Designing a nanobody against a putative pterin-4-alpha-carbinolamine dehydratase

The target is a putative pterin-4-alpha-carbinolamine dehydratase from the Parcubacteria group, or possibly one domain of it.

Target sequence: MRKAEIVYTVAMAKHCIPCEISAASMLAKEISFRLPALPGWRAENNHHLIKDFKFSDFKSALEFVNKVGSLAEEEGHHPDIELAWGKVTIKLFTHSISGLSENDFLMAEFIEALANKN

Starting nanobody, numbered sequentially along the chain: QVQLVESGGGLVQAGGSLRLSCAASRRTSIFLTMAWFRQAPGKEREFVAKISFTGRTITYGDSVKGRFTISRDNAEYLVYLQMDSLKPEDTAVYYCAAADFIPRSTAAESFDYWGQGTQVTVSS

Folding the sequences together gives this model.
Amino acid sequence: MRKAEIVYTVAMAKHCIPCEISAASMLAKEISFRLPALPGWRAENNHHLIKDFKFSDFKSALEFVNKVGSLAEEEGHHPDIELAWGKVTIKLFTHSISGLSENDFLMAEFIEALANKN
Amino acid sequence: QVQLVESGGGLVQAGGSLRLSCAASRRTSIFLTMAWFRQAPGKEREFVAKISFTGRTITYGDSVKGRFTISRDNAEYLVYLQMDSLKPEDTAVYYCAAADFIPRSTAAESFDYWGQGTQVTVSS
């Protein structure tokens, strides 16, 4: 493996890091700057990210939930998940800071990659 | 149906390097875990390496640690095994494997999808 390829792989492998209890939540300006990179996601009250994912049936939605759950366990950062027939709602925020952190945006990016079939 | 297809196998001298690739024949979903196993004639299948979807969890078999590097390209649905400092004992058929979860173990039974294998032969 070439060194450039190794560095590239490591740089693309950003991961969730535990937030300090005293860390400040993201401010509205940063959230507004970051949000366009996550089409279909919205930030409610600068407190949490939320998106609805649509599926053709309950089985497909459940499979997505299980993949998100496995990802969340690995990263140590867990969304609120609502499963319904043909629909999954993902809600992300950082409890320890009562708002949004880098982890929330990173998890949203990972979840988008799990949902993307093409 | 998903098929995993290995490539990059061949004959190489001891001390040399080789890079294996594994691709899904249909790009319908990203696997949460990709892995490499190998099997030499007359031996049990041996775990080589695994990597999670995000790359956070990477595990190597003891016999290859420090010499082999697993990586993945999720955009292209590819996984690689860079094999450096090859030894004759690395001679085996190498299999790509995948799972739709993140296994805590390295047992072959934890993986649901398998390729046909690619031969790697390391001459002395």

All structures and binding outcomes here are computed predictions, and none has been measured.

What does I30T+R56K do to the starting binder? Its Ile30 grazes the target's Lys67 and Ala113, while Arg56 lies against His15, Glu74 and Glu75, forming a salt bridge with the last. Predicted binding is improved, and this variant becomes the working design. The pose shifts, Thr30 makes only light contact, and Lys56 keeps the packing without the salt bridge. Neither mutation can be credited alone.

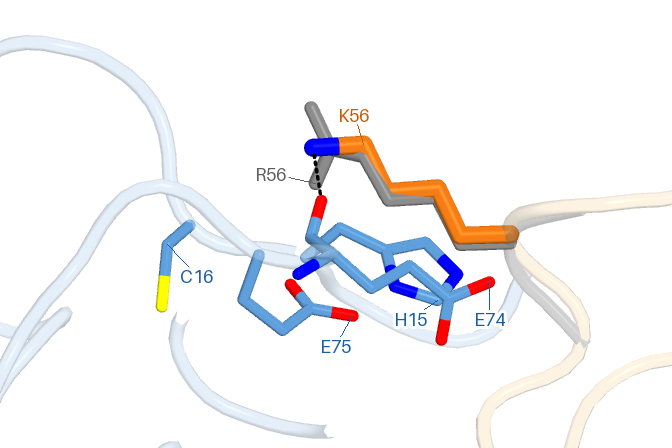
R56K near target His15, Cys16, Glu74 and Glu75, with the old side chain gray, the new one orange and target residues blue. These views use one predicted model apiece and draw its polar contacts as dashes; the text follows the consensus of the predictions, so the two can differ.

How does S52G+T57S+D100Q+I102L fare? Binder Ser52 and Thr57 hydrogen-bond to target Glu74, Asp100 pairs with Lys67, and Ile102 rests on Ser70 and Glu74. This variant is expected to be a stronger binder, so all four mutations stay. In a shifted pose, the side-chain bonds from 52 and 57 disappear, but Gln100 bonds to target Glu63, and the backbones of Leu102 and Thr30 bond to Ser70 and Lys67. A better overall seating may outweigh the losses.

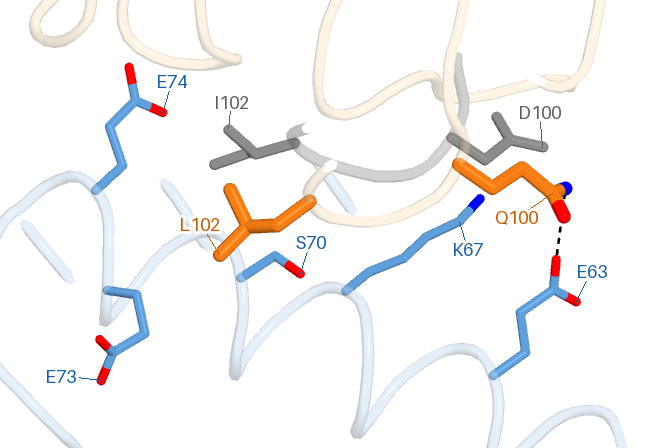
I102L and D100Q near target Glu63, Lys67, Ser70, Glu73 and Glu74.

What happens with F53A, which removes a CDR2 ring lying on the target's Ala113, Leu114 and Lys117? Predicted binding is sharply reduced, and Phe53 is retained. Ala53 keeps the backbone bond to Glu74 but none of the packing, and binder Thr30 loses its contacts as the pose moves. The ring probably anchors the loop on this largely nonpolar helix surface.

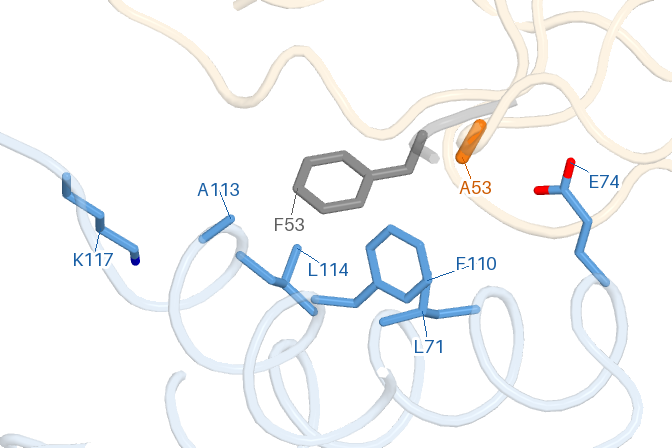
F53A near target Leu71, Glu74, Phe110, Ala113, Leu114 and Lys117.

And T54S+G55R+K56G+S57Y? All four binder residues bond to target Glu74 through their backbones; Thr54 also touches Glu75 and Phe110, and Lys56 reaches His15, Cys16 and Glu75. The variant is expected to be a far weaker binder and is dropped. No reliable pose emerges. Rewriting so much of the loop may disrupt its grip on Glu74, though no single mutation can be blamed.

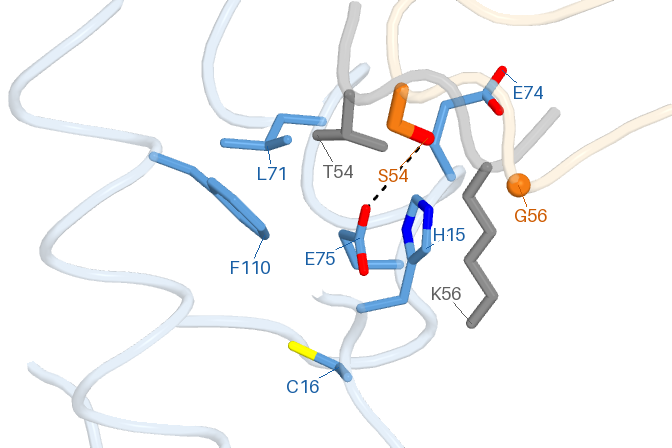
T54S and K56G near target His15, Cys16, Leu71, Glu74, Glu75 and Phe110.

What about F101L, at a CDR3 residue resting on target Asn66 and Lys67? Predicted binding is improved, and Leu101 joins the working design. It keeps those contacts and adds Ser70, although binder Gln100 loses its bond to Glu63 and Leu102 packs less. The smaller side chain may sit more snugly against this helix.

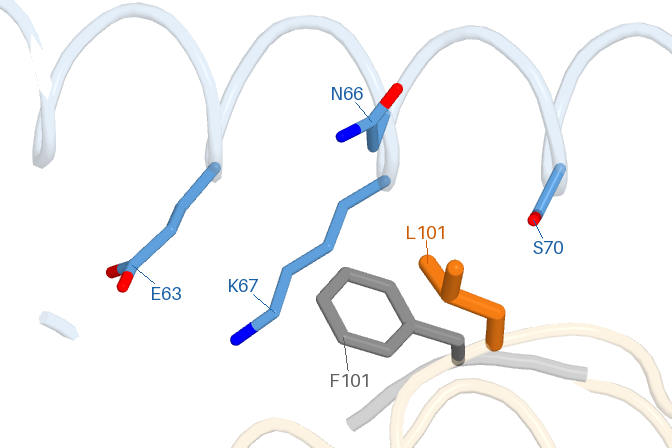
F101L near target Glu63, Asn66, Lys67 and Ser70.

What follows from K56T? Binder Lys56 lies along the target's His15, Glu74 and Glu75 and bonds to the backbones of Cys16 and Glu75. Predicted binding is greatly reduced, so lysine stays. The variant has no dependable pose, probably because short, neutral threonine can neither reach those backbone groups nor complement the nearby acids.

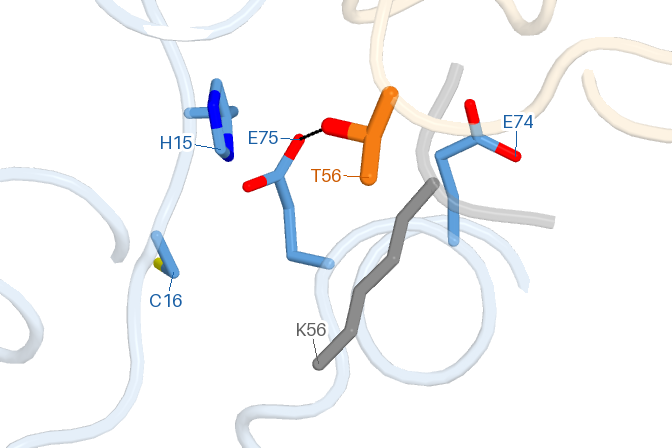
K56T near target His15, Cys16, Glu74 and Glu75.

Where does R26Q+L32W+Q100E+L102R lead? Binder Arg26 has no lasting contact, Leu32 packs against target Lys67, Ser70 and Leu71, Gln100 bonds to Lys67, and the Leu102 backbone bonds to Ser70. A much weaker binder is expected, and the set is discarded. Arg102 gains a salt bridge to Glu74, but Trp32 loses steady contact, Glu100 only brushes Lys67, and the shifted pose takes binder Phe53 off Ala113 and Leu114. That lost packing may matter more than the new charge pair.

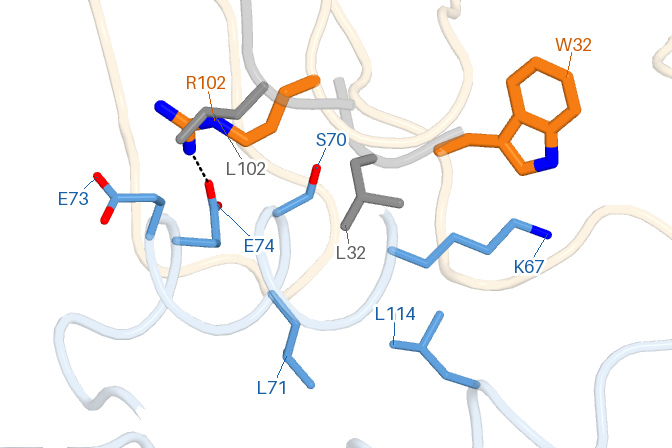
L102R and L32W near target Lys67, Ser70, Leu71, Glu73, Glu74 and Leu114.

Does T106V matter, at a CDR3 position with no steady target contact? Predicted binding is essentially unchanged, and Thr106 is kept. Val106 also stays clear of the target. Binder Leu102 picks up packing on Ser70 and Glu73, with no evident benefit.

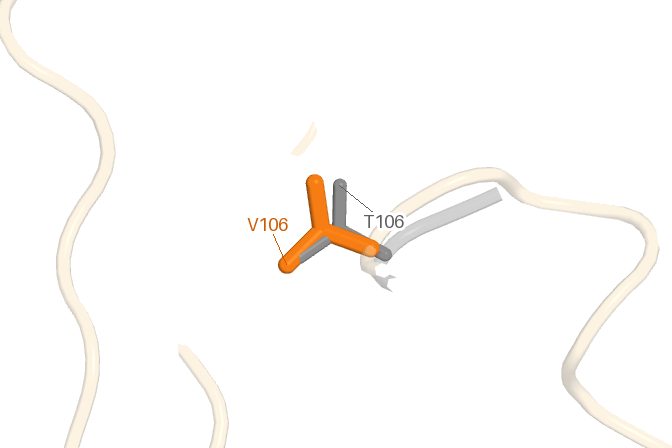
T106V, with no target residue close enough to be drawn.

How does leucine compare with phenylalanine in F53L, where the binder's ring covers target Ala113 and Leu114? The variant is expected to be a far weaker binder and is set aside. Leu53 settles on Leu71 instead, the pose shifts, and binder Thr30, Leu32 and Leu101 all lose contacts. Together with the alanine result, this suggests that the site needs the ring's size and shape as well as its nonpolar character.

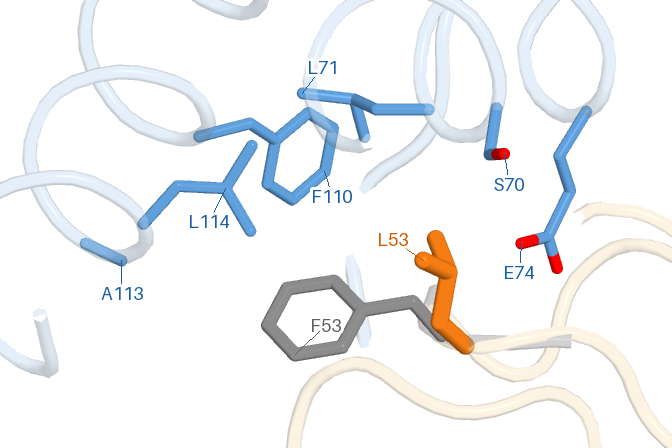
F53L near target Ser70, Leu71, Glu74, Phe110, Ala113 and Leu114.

What comes of G52Q+F53Y+T54H+G55D? Binder Gly52 skims target Glu74, while the other three bond to it through their backbones, with Phe53 and Thr54 also covering Ala113, Leu114 and Phe110. Predicted binding is severely reduced, and none is kept. No credible pose is found. Larger side chains may crowd the loop, and Asp55 could repel Glu74, but these effects cannot be separated.

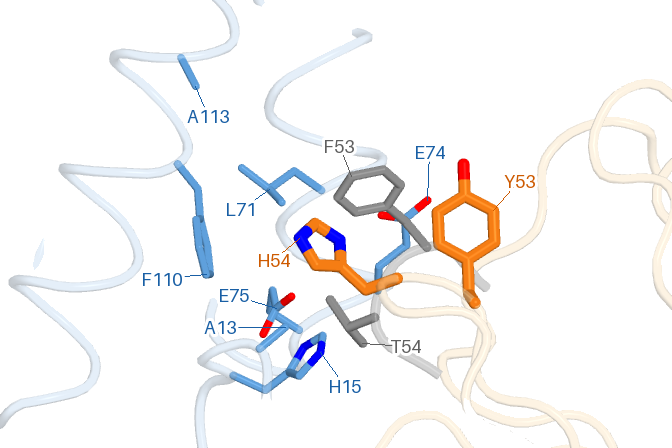
T54H and F53Y near target Ala13, His15, Leu71, Glu74, Glu75, Phe110 and Ala113.

Does P103V make a difference, given that this CDR3 proline has no lasting target contact? The variant is expected to be a stronger binder and becomes the working design. Val103 makes no steady contact either, but binder Leu102 now packs on Ser70 and Glu73, and Arg104 forms a salt bridge with Glu73. Removing proline's backbone constraint may let the loop settle. Since T106V gave the same Leu102 packing without a gain, the salt bridge is the likelier contributor.

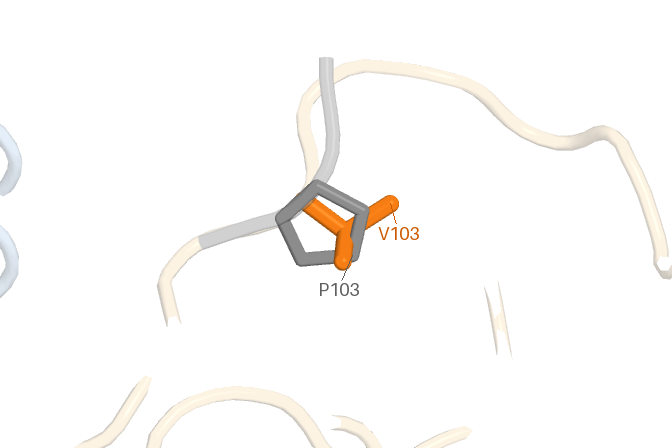
P103V, with no target residue close enough to be drawn.

What is the effect of S29T+L32T in CDR1, where Ser29 brushes target Lys117 and Leu32 leans on Lys67 and Ser70? Predicted binding is reduced, so both are rejected. Thr29 has no steady contact, Thr32 only grazes leucine's former partners, and binder Leu101 slips off Ser70. Thinner packing at 32 is a plausible cause, though it is not isolated.

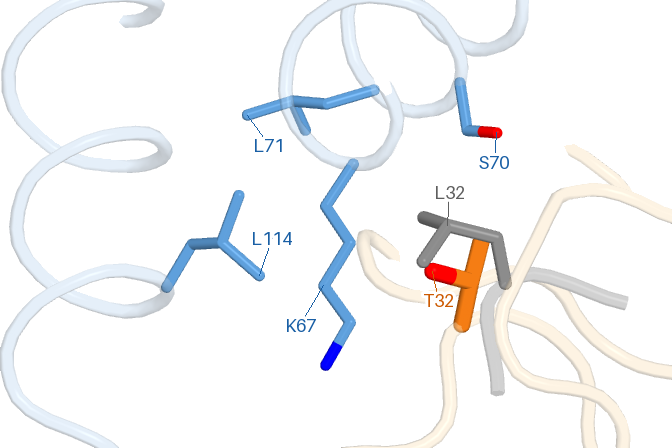
L32T near target Lys67, Ser70, Leu71 and Leu114.

What does L101Y do to a binder residue touching target Asn66, Lys67 and Ser70? It leaves predicted binding about the same, and leucine remains. Tyr101 holds Asn66 and Lys67 but misses Ser70, and binder Gln100 loses its bond to Lys67. Since tyrosine is tolerated, size alone seems not to explain leucine's earlier advantage over phenylalanine.

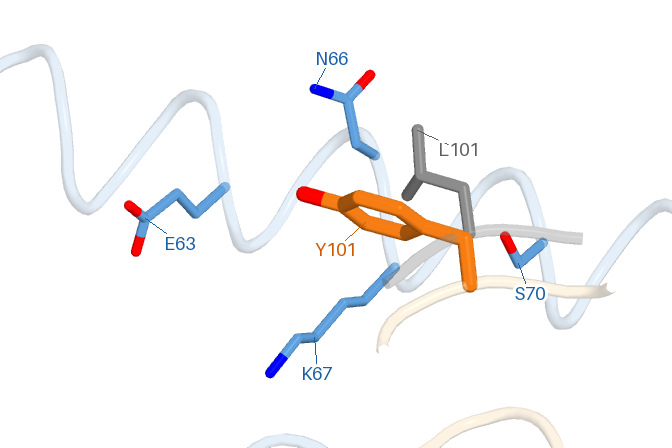
L101Y near target Glu63, Asn66, Lys67 and Ser70.

How do arginines fare beside target Glu74 in G52R+G55R? Binder Gly52 lightly touches that acid, and the Gly55 backbone bonds to it. A far weaker binder is expected, and the glycines stay. Despite the complementary charge, no convincing pose forms. The loop may lack room for arginine or depend on a backbone shape that glycine allows.

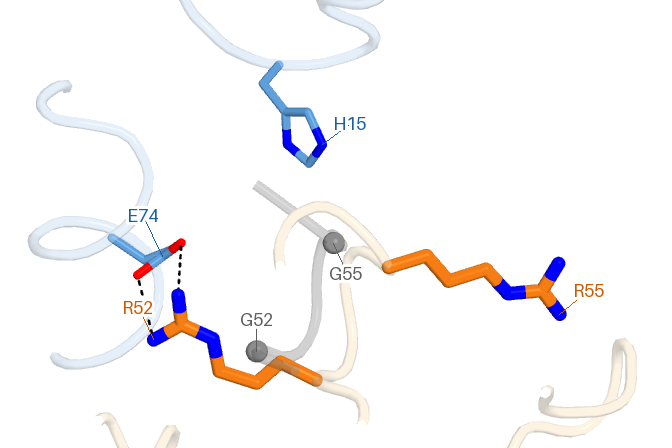
G55R and G52R near target His15 and Glu74.

And T30S+K56R+Q100R+L101Y? Binder Thr30 and Gln100 bond to target Lys67, Lys56 spans His15, Cys16, Glu74 and Glu75, and Leu101 covers Asn66, Lys67 and Ser70. Predicted binding is reduced, leaving the working design as it is. Arg56 keeps lysine's contacts and adds a salt bridge to Glu75, but the other three new residues make only glancing contact. The loosened hold around Lys67, which Arg100 could repel, probably outweighs that gain.

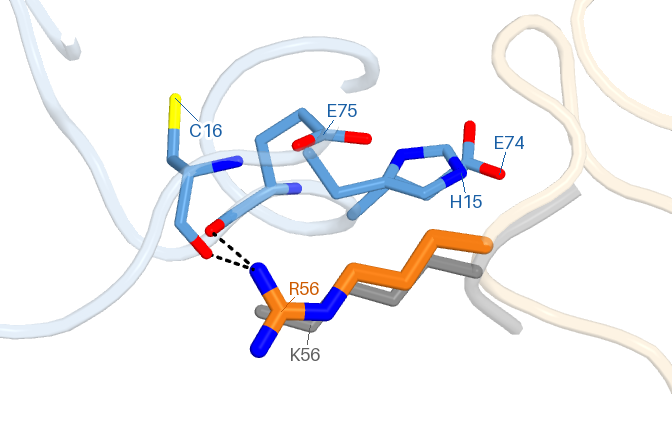
K56R near target His15, Cys16, Glu74 and Glu75.

What about S57I, where the binder's serine rests on target Glu74 and bonds to it through the backbone? Predicted binding is effectively unchanged, and Ser57 is retained. Ile57 makes the same contacts, suggesting that the backbone matters more here than the side chain.

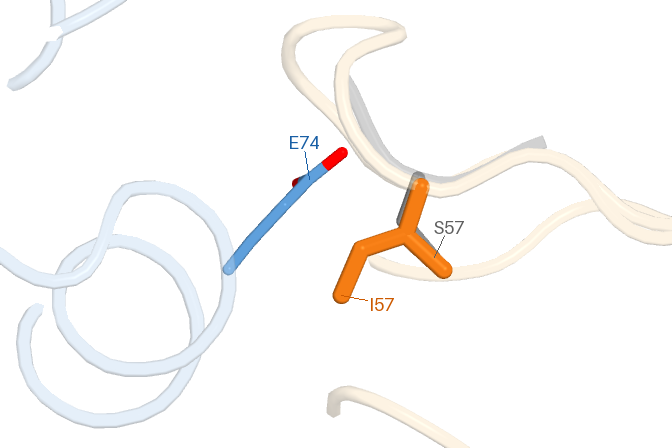
S57I near target Glu74.

How does K56H turn out, replacing the binder lysine that packs on target His15, Glu74 and Glu75 and bonds to the Cys16 and Glu75 backbones? The variant is expected to be a weaker binder and is not adopted. His56 preserves the packing and hydrogen-bonds to Glu75, but no longer reaches Cys16. Shorter and mostly uncharged, it seems only a partial substitute, though a better one than threonine.

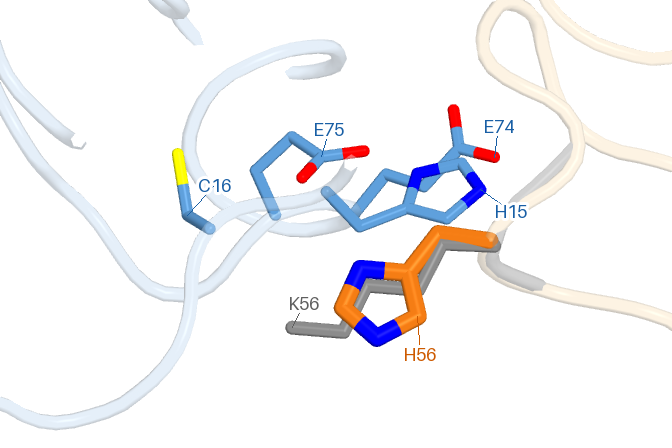
K56H near target His15, Cys16, Glu74 and Glu75, with the old binder laid onto the new pose.

The best design overall carries I30T+S52G+R56K+T57S+D100Q+F101L+I102L+P103V. It is expected to be a far stronger binder than the starting nanobody, and its interface is modelled with confidence.

Final sequence: QVQLVESGGGLVQAGGSLRLSCAASRRTSTFLTMAWFRQAPGKEREFVAKIGFTGKSITYGDSVKGRFTISRDNAEYLVYLQMDSLKPEDTAVYYCAAAQLLVRSTAAESFDYWGQGTQVTVSS

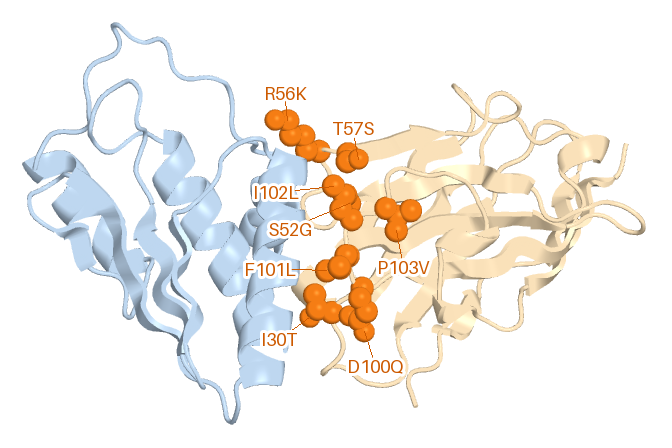
The whole final complex, with the target pale blue, the binder pale orange and side chains that differ from the start as orange spheres.

The predictions favor a CDR2 loop whose backbone, from residue 53 to 57, wraps the target's Glu74. The binder needs phenylalanine at 53 to cover Ala113 and Leu114, and a long, positively charged side chain at 56, lysine in the best design, to reach Cys16 and Glu75. Thr54, against Glu75 and Phe110, and the glycines at 52 and 55 are best left alone, although they were only changed in combinations. Position 57 accepts serine or isoleucine.

Along the target helix from Asn66 to Glu74, the predictions favor binder leucines at 32, 101 and 102, with tyrosine tolerated at 101, and hydrogen bonds to Lys67 from Gln100 and the Thr30 backbone. Valine in place of proline at 103 appears to let Arg104 pair with Glu73. They argue against smaller side chains at 53, shorter ones at 56, bulk at the CDR2 glycines, and adding charge pairs at the expense of close packing.